The surface this binder covers on the minor capsid protein from Listeria is made of a helical face, a neighboring strand and the loops around them, including the start of the chain. It mixes exposed hydrophobic side chains with polar groups that can form hydrogen bonds. The binder is a helical miniprotein of 65 residues.

Target sequence: MVLFDDSWMDDVRIETIQNYIMSKPELCGVGADIEMVFNIFMDYCKSGYDPNAIPEKLRPYAKIDDENAKLYVRNCSLMVLGKINNMKHIEAGIPGFAWSDSGDIKVCSECKSRNGQMYLYSDPETVWPGVKEGCRCVALPIFEQDLILNNIRDHNKTN

Starting binder sequence: QSMSATQIFEKFQEILDKNPGDFDKAEEEGEALKATLDVSRLAKRQAILMFENLLEHRRMLAAMQ

Predicted complex (target, then binder):
């Protein structure tokens, strides 16, 4: 029996990568070959290739310096991973998650303040870890809704 | 009685914590733990899927560095 359907993950990759490329003038500006840039990002997101190889691959298709080429492909791939991680929880019927900054010293103050707090996927106000550019935080699955509700109540009492 | 998905997943998290950065070792220990679990329960199935998801996520994060 197949518990995960993988077909939706390519849709997430496509949408995320297209939006990301169009948000970066160095990737989509005059003279860029957007289809080739997309193919390079897609290959990287699926395989996790070394980002140090990306500047040479991109050079024929976009006017972008080497450090930004590495940064952008890595950031885009992290956003894809974050989205897929949270969506896998939802597909598996997981009611929510605990925010984990994984002890990363580079985490912003907003993400650091969320570390250890629990959130319901059913709450439309819930923000997902790992989906903002540069975020390395992870959603750790919480299997029981009452654990999440208790955590929310206890956190609110300590304000 | 039988372990909850939370309790099962905590054992998988211990495996990951013991083997930081050694994803092949974590996978091997995870397979051994899977073999000890009663396969008929939704809780076991959920915990295993979430372990596999987290392991792959961490493996991909490490590869992107």
């Amino acid at each position: 029996m197949v518990l995960f359907d993988d077909s939706w993950m390519d849709d997430v990759r496509i949408e995320t990568i297209q939006n990301y490329i169009m948000s970066k003038p160095e990737l989509c500006g005059v003279g860029a070959d957007i289809e080739m840039v997309f193919n390079i990002f897609m290959d990287y997101c699926k395989s996790g290739y070394d980002p140090n190889a990306i500047p040479e691959k991109l050079r024929p298709y976009a006017k972008i310096d080497d450090e930004n080429a590495k940064l952008y492909v890595r950031n885009c791939s992290l956003m894809v991973l974050g989205k897929i991680n949270n969506m896998k929880h939802i597909e598996a019927g997981i009611p929510g998650f605990a925010w984990s900054d994984s002890g990363d010293i580079k985490v912003c103050s907003e993400c650091k303040s969320r570390n250890g707090q629990m959130y319901l996927y059913s709450d439309p106000e819930t923000v997902w870890p790992g989906v903002k550019e540069g975020c390395r935080c992870v959603a750790l699955p919480i299997f029981e809704q009452d654990l999440i509700l208790n955590n929310i109540r206890d956190h609110n009492k300590t304000n | 009685q039988s372990m909850s998905a939370t309790q099962i997943f905590e054992k998988f998290q211990e495996i990951l914590d013991k083997n930081p950065g050694d994803f092949d070792k974590a996978e091997e220990e995870g397979e051994a733990l899977k073999a000890t679990l009663d396969v008929s329960r939704l809780a076991k199935r959920q915990a295993i899927l979430m372990f596999e998801n987290l392991l792959e996520h961490r493996r991909m994060l490490a590869a992107m560095q």

At the start, Ala5 and Phe9 in the binder's first helix lie against target Phe143, while its third helix runs along the target from Gln46 to Met64. Every swap is made in the binder. All structures and changes in binding described here are computed, not measured.

What does arginine in place of Phe9, in the first helix, do to the starting design?

Prediction: Computed binding goes down sharply. The phenylalanine rests against target Pro141 and Phe143, whereas with arginine the model finds no reliable placement for the binder. A flexible, charged side chain is probably a poor partner for these nonpolar rings.

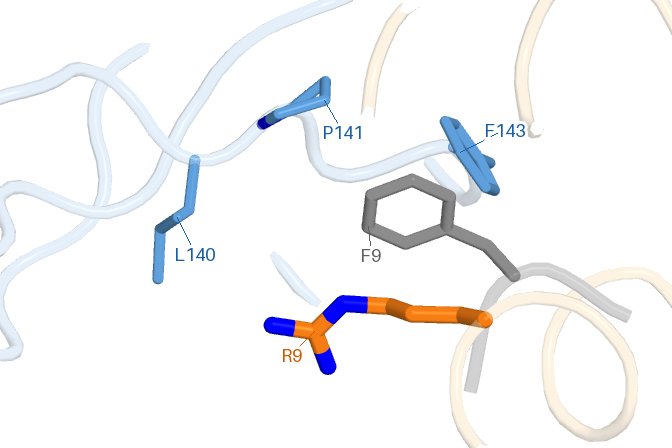
Arginine in place of Phe9 beside target Leu140, Pro141 and Phe143, with the old side chain gray, the new one orange and target residues blue. Dashes in these pictures mark polar contacts in a single prediction; the text follows the consensus of the predictions, so the two can differ.

How does tyrosine in place of Phe9 compare?

Prediction: This candidate underperforms the starting design in silico. Tyrosine still meets target Pro141 and Phe143, but binder Gln46 loses target Phe143 and binder His57 loses target Asn85. The ring seems to preserve the local fit, while its added hydroxyl may be awkward to accommodate.

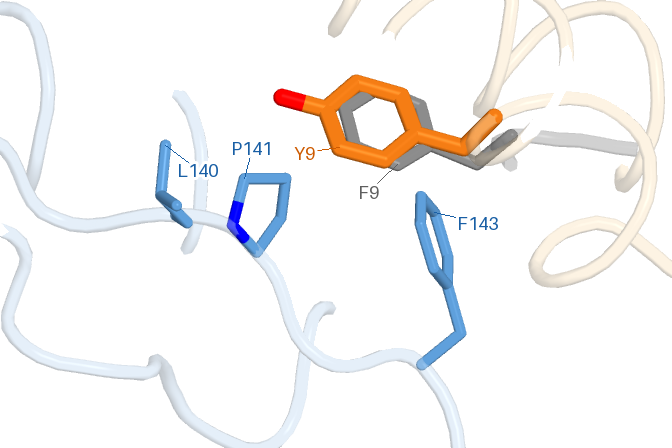
Tyrosine in place of Phe9, with target Leu140, Pro141 and Phe143.

What follows from phenylalanine in place of Thr6, also in the first helix?

Prediction: The swap is computed to be strongly unfavorable. Threonine only grazes target Phe143, Glu144 and Leu147, and the variant has no dependable bound structure. A rigid ring may not fit at this edge of the interface.

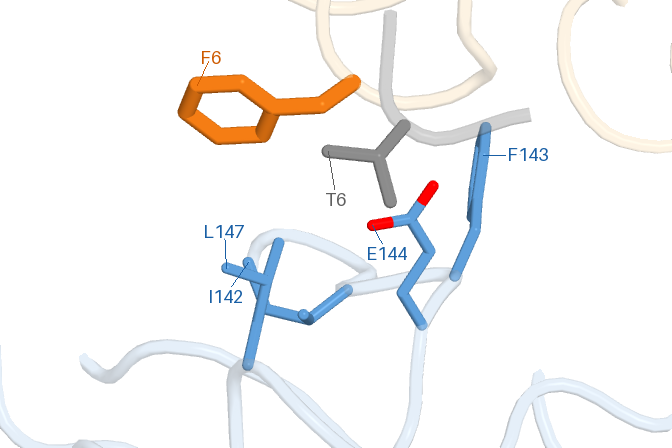
Phenylalanine in place of Thr6, near target Ile142, Phe143, Glu144 and Leu147.

And leucine in place of Thr6?

Prediction: By the model, this candidate is much less likely to bind than the starting design. Threonine's light contacts with the target loop give way to an uncertain docking. Leucine is smaller than phenylalanine, but its forked end could pose a similar problem of shape.

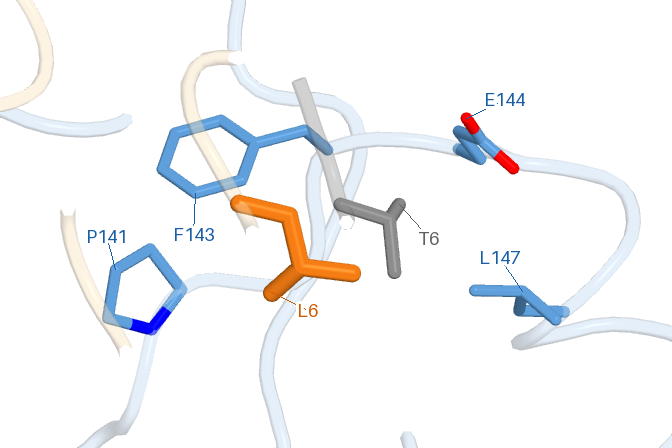
Leucine in place of Thr6, near target Pro141, Phe143, Glu144 and Leu147.

Farther along the first helix, what is the effect of valine in place of Gln13?

Prediction: Computed binding stays about level, and the swap is not kept. Glutamine just brushes target Leu140, and the shorter valine makes no lasting contact, which suggests that the original touch contributes little.

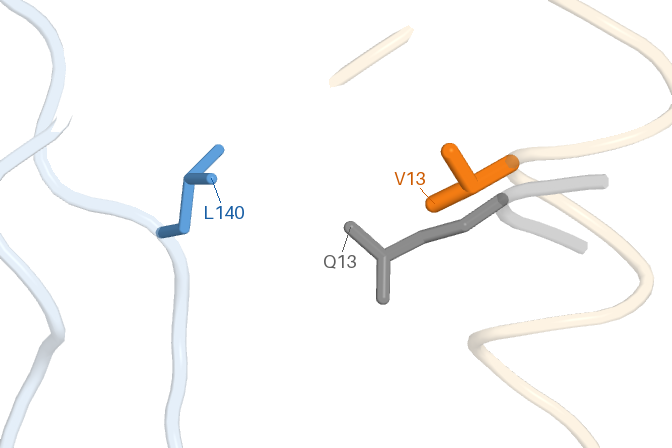
Valine in place of Gln13, with target Leu140.

In the third helix, how does isoleucine in place of Leu54 fare?

Prediction: It underperforms the starting design in silico. Leucine sits against Leu140 on the target strand; isoleucine has no stable partner, although binder Gln46 gains target Ile94. The two side chains are equal in size, so the likely cause is shape: branching nearer the backbone changes where the hydrophobic bulk lands.

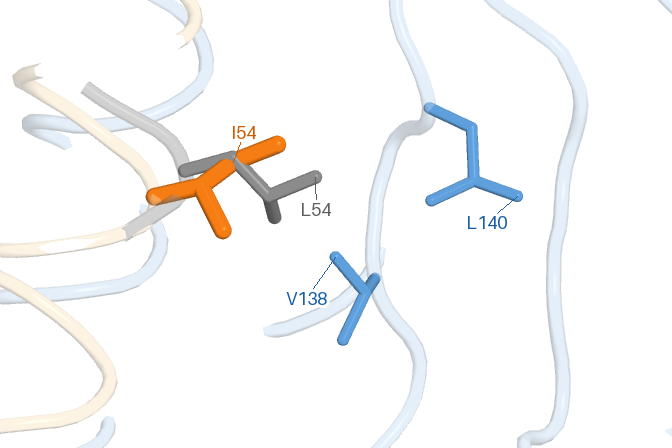
Isoleucine in place of Leu54, with target Val138 and Leu140.

What happens with histidine in place of Asn53, midway along that helix?

Prediction: Computed binding goes down. Asparagine hydrogen-bonds to target Asn85 and Lys88, whereas histidine keeps only Asn85. The binder shifts: its Glu56 reaches target Leu81, its Met60 trades Leu81 for target Tyr44 and Ser77, and its His57 and Met64 lose target Asn85 and Ser77, respectively. The compact amide appears to suit this polar spot better than a ring.

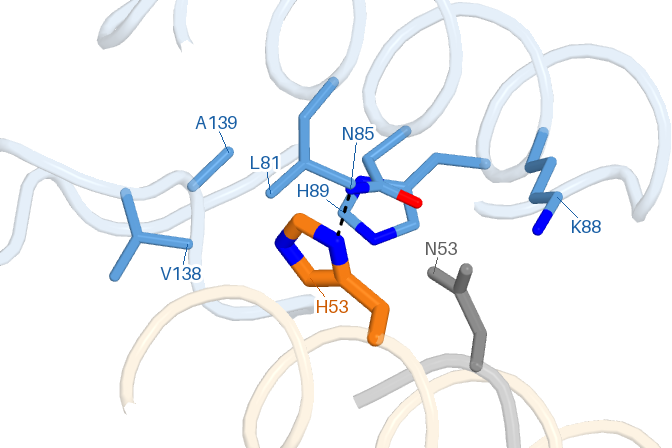
Histidine in place of Asn53, among target residues including Leu81, Asn85, Lys88 and His89.

Back in the first helix, what about isoleucine in place of Phe9?

Prediction: The candidate underperforms the starting design by a wide margin in silico. No trustworthy complex replaces the one in which phenylalanine meets target Pro141 and Phe143. Isoleucine is nonpolar too, so hydrophobicity alone seems insufficient here.

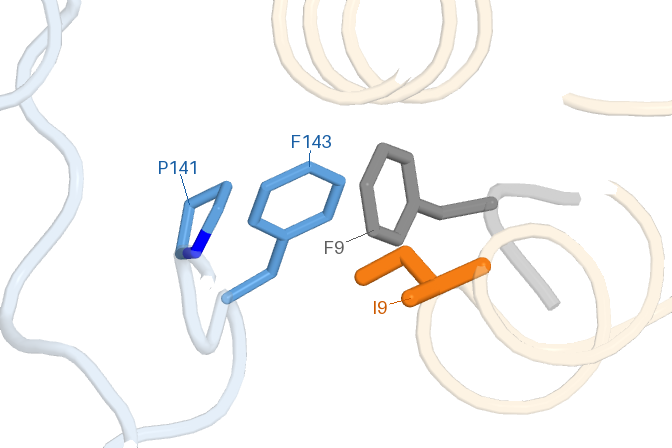
Isoleucine in place of Phe9, with target Pro141 and Phe143.

How does the design respond to serine in place of Thr6?

Prediction: The swap is computed to be roughly neutral, and threonine stays. Serine still skims target Phe143 and Glu144 but no longer reaches Leu147. Threonine's extra methyl group apparently matters little.

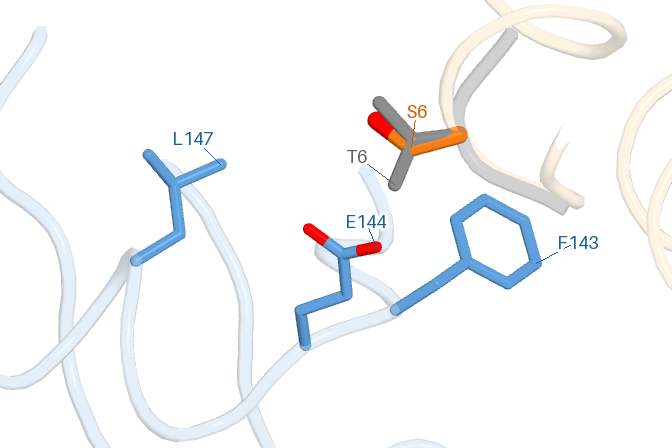
Serine in place of Thr6, near target Phe143, Glu144 and Leu147.

What comes of glutamine in place of Phe9?

Prediction: Binding becomes far less likely, by the model, and the binder cannot be placed with confidence. A polar amide presumably cannot supply the broad nonpolar face that phenylalanine presents to target Pro141 and Phe143.

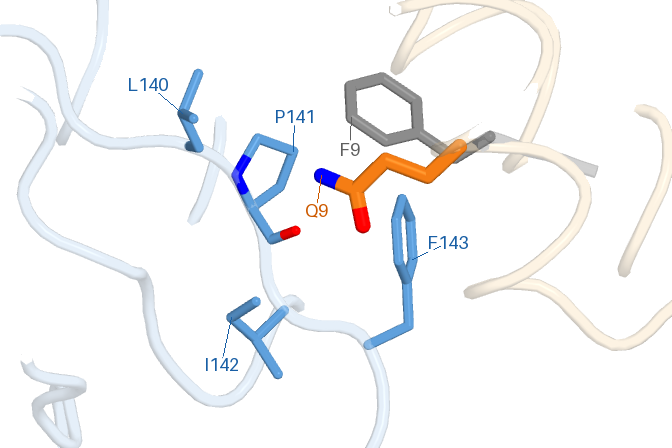
Glutamine in place of Phe9, laid onto the earlier design's pose, with target Leu140, Pro141, Ile142 and Phe143.

Where does leucine in place of Phe9 rank?

Prediction: Computed binding falls far below that of the starting design, which remains the best design so far. The docking is again uncertain. Leucine is a common substitute for phenylalanine, but it lacks the flat ring that target Pro141 and Phe143 seem to favor.

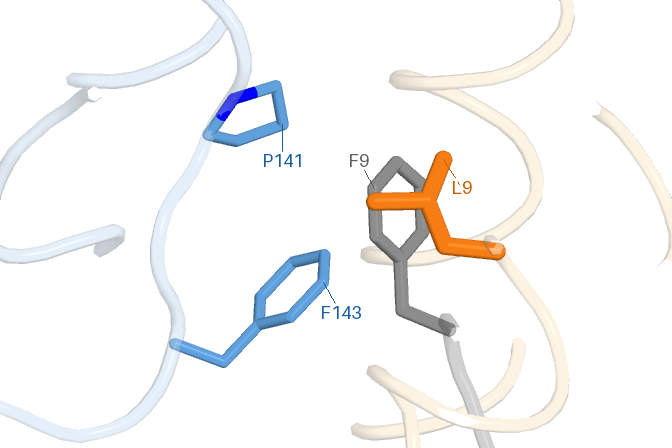
Leucine in place of Phe9, with target Pro141 and Phe143.

What does alanine in place of Lys44, early in the third helix, do?

Prediction: Computed binding goes up sharply, and this candidate becomes the best design so far. Neither residue holds a contact with the target, but the binder settles differently. Its Leu42 and Arg45 now meet target Phe4 and its Ile48 meets target Leu3, while its His57 and Met64 let go of target Asn85 and Ser77. The effect looks indirect. Alanine favors helices and the swap removes a charge, but the contacts do not reveal why the binder moves.

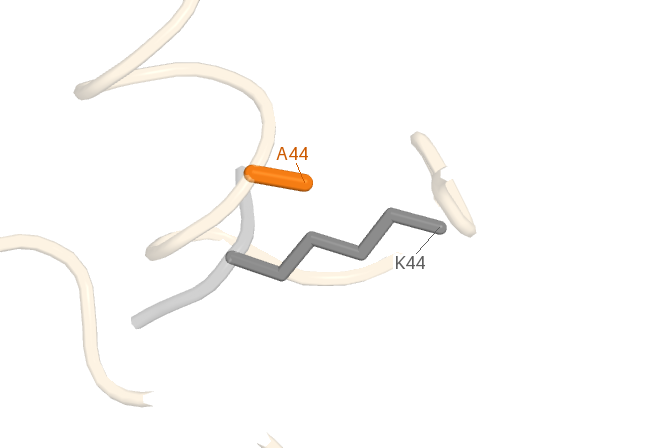
Alanine in place of Lys44, with no target residue close enough to be drawn.

With Ala44 carried forward, how does valine in place of Leu49, in the same helix, compare?

Prediction: It outperforms the best design so far in silico and is kept. Leucine touches target Phe4 and Lys88 in this background; valine retains Phe4, while binder Met50 picks up Lys88. A shorter side chain may let its neighbor settle closer to the target helix.

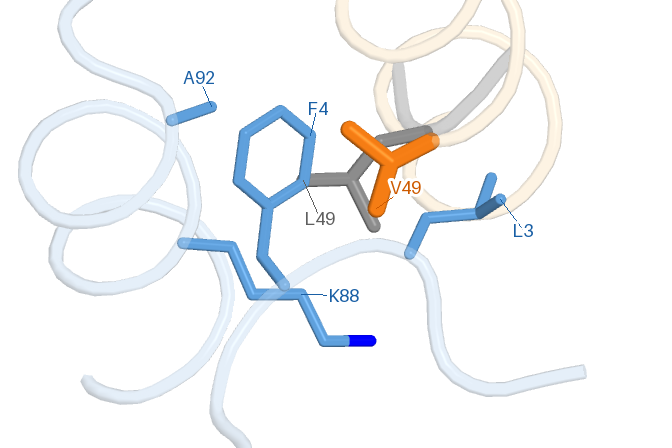
Valine in place of Leu49, with target Leu3, Phe4, Lys88 and Ala92.

On the design with Ala44 and Val49, what follows from methionine in place of Phe9?

Prediction: The swap is computed to be highly unfavorable and is dropped. Methionine reaches target Phe143 but not Pro141. Binder Met50 also loses target Lys88, His89 and Ile94, although binder Asn53 gains a hydrogen bond to His89. A flexible chain seems to do only part of the ring's job.

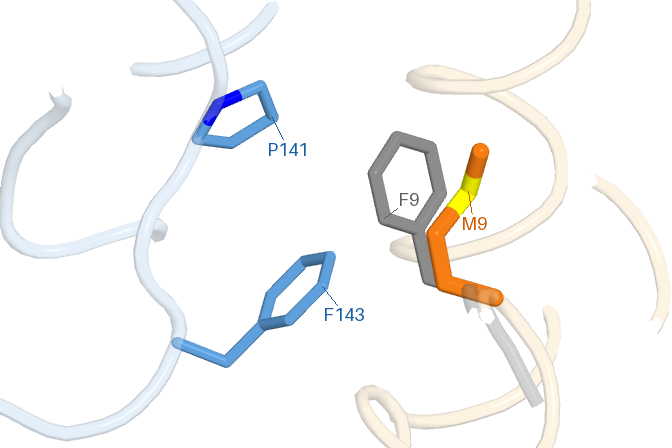
Methionine in place of Phe9, with target Pro141 and Phe143.

What is the effect of alanine in place of Met50, in the third helix?

Prediction: This candidate is more likely to bind, by the model, and becomes the best design so far. Methionine spans target Lys88, His89, Ile94, Pro141 and Phe143, of which alanine keeps Pro141 and Phe143. In exchange, binder Gln46 hydrogen-bonds to the backbone of target Gly93, binder Asn53 hydrogen-bonds to target His89, and binder Val49 meets target Lys88. Removing bulk plausibly gives these neighbors room to engage.

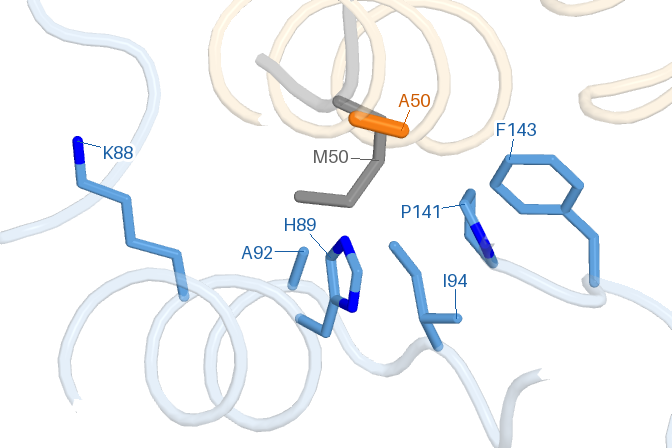
Alanine in place of Met50, among target Lys88, His89, Ala92, Ile94, Pro141 and Phe143.

With Ala50 also retained, how does leucine in place of Ala63, near the binder's end, fare?

Prediction: It performs about the same in silico and is not adopted. Alanine lies against target Tyr49, whereas leucine only grazes target Gly48 and Arg74. Binder His57 gains a hydrogen bond to the backbone of target Cys137, so loss and gain may cancel.

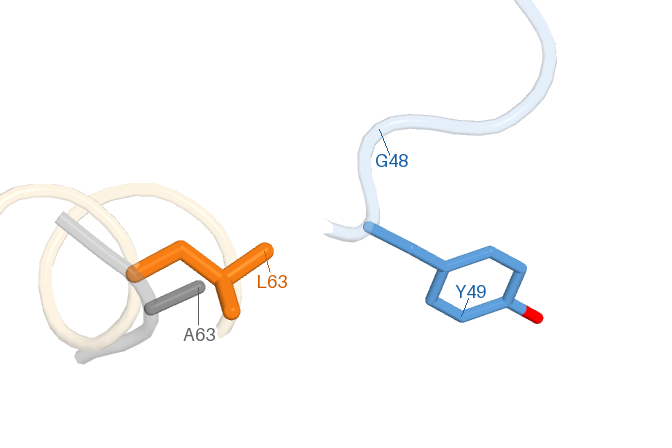
Leucine in place of Ala63, with target Gly48 and Tyr49.

What happens with methionine in place of Thr6?

Prediction: Computed binding is essentially unchanged, so threonine remains. Faint contacts with target Phe143 and Glu144 become firmer packing against Phe143, and binder Met60 gains target Ser77. Unbranched methionine may adapt where phenylalanine and leucine cannot, but those swaps are made on the starting design, so the background could also explain the difference.

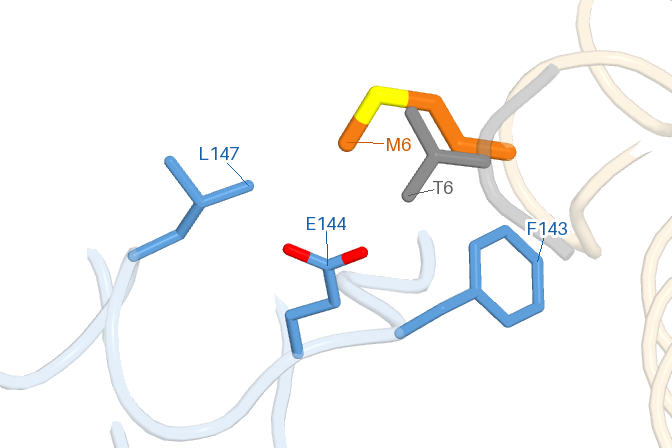
Methionine in place of Thr6, near target Phe143, Glu144 and Leu147.

How does the design respond to aspartate in place of Leu42, near the beginning of the third helix?

Prediction: By the model, the candidate is about as likely to bind as the best design so far, and it is not carried forward. Aspartate gives up leucine's contact with target Phe4, and binder Arg45 and Ile48 also release that end of the target. Meanwhile, binder Val49 and Met60 gain target Ala92 and Ser77, respectively, and binder Asn53 adds a backbone hydrogen bond with target Asn85. These gains may offset the loss.

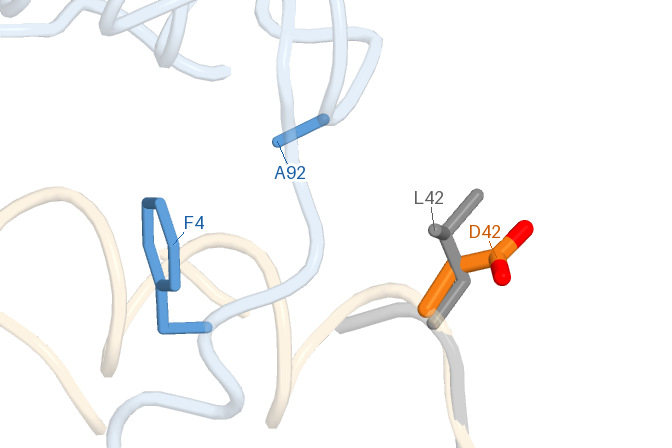
Aspartate in place of Leu42, with target Phe4 and Ala92.

The best design overall has alanine in place of Lys44, valine in place of Leu49 and alanine in place of Met50. It far outperforms the starting design in silico, and its interface is predicted with confidence.

Final binder sequence: QSMSATQIFEKFQEILDKNPGDFDKAEEEGEALKATLDVSRLAARQAIVAFENLLEHRRMLAAMQ

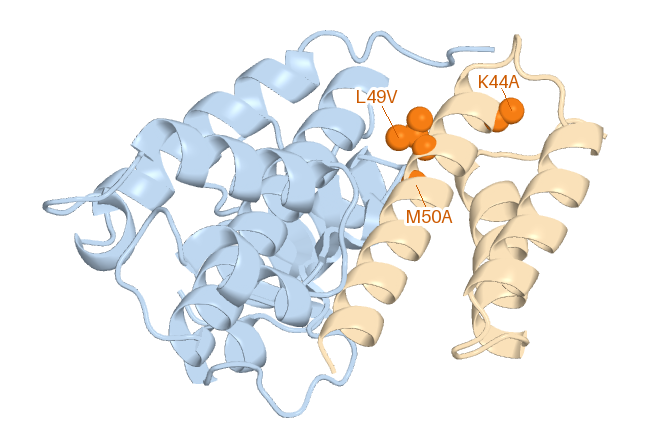
The whole final complex, with the target pale blue, the binder pale orange and the side chains that differ from the start as orange spheres.

Against this target, the predictions favor phenylalanine at binder position 9, facing target Pro141 and Phe143, and leucine at 54, reaching target Leu140. They favor asparagine at 53 among target Asn85, Lys88 and His89, with binder Gln46 modelled as hydrogen-bonding to the target backbone nearby. Around these, smaller side chains are preferred: alanine at 50, valine at 49 and, away from direct contact, alanine at 44. Binder positions 13, 42 and 63 tolerate the one alternative tried at each.

The swaps computed to be worth avoiding are any of the tested replacements for Phe9, especially the nonaromatic ones, along with histidine at 53, isoleucine at 54 and, at least in the starting background, phenylalanine or leucine at 6.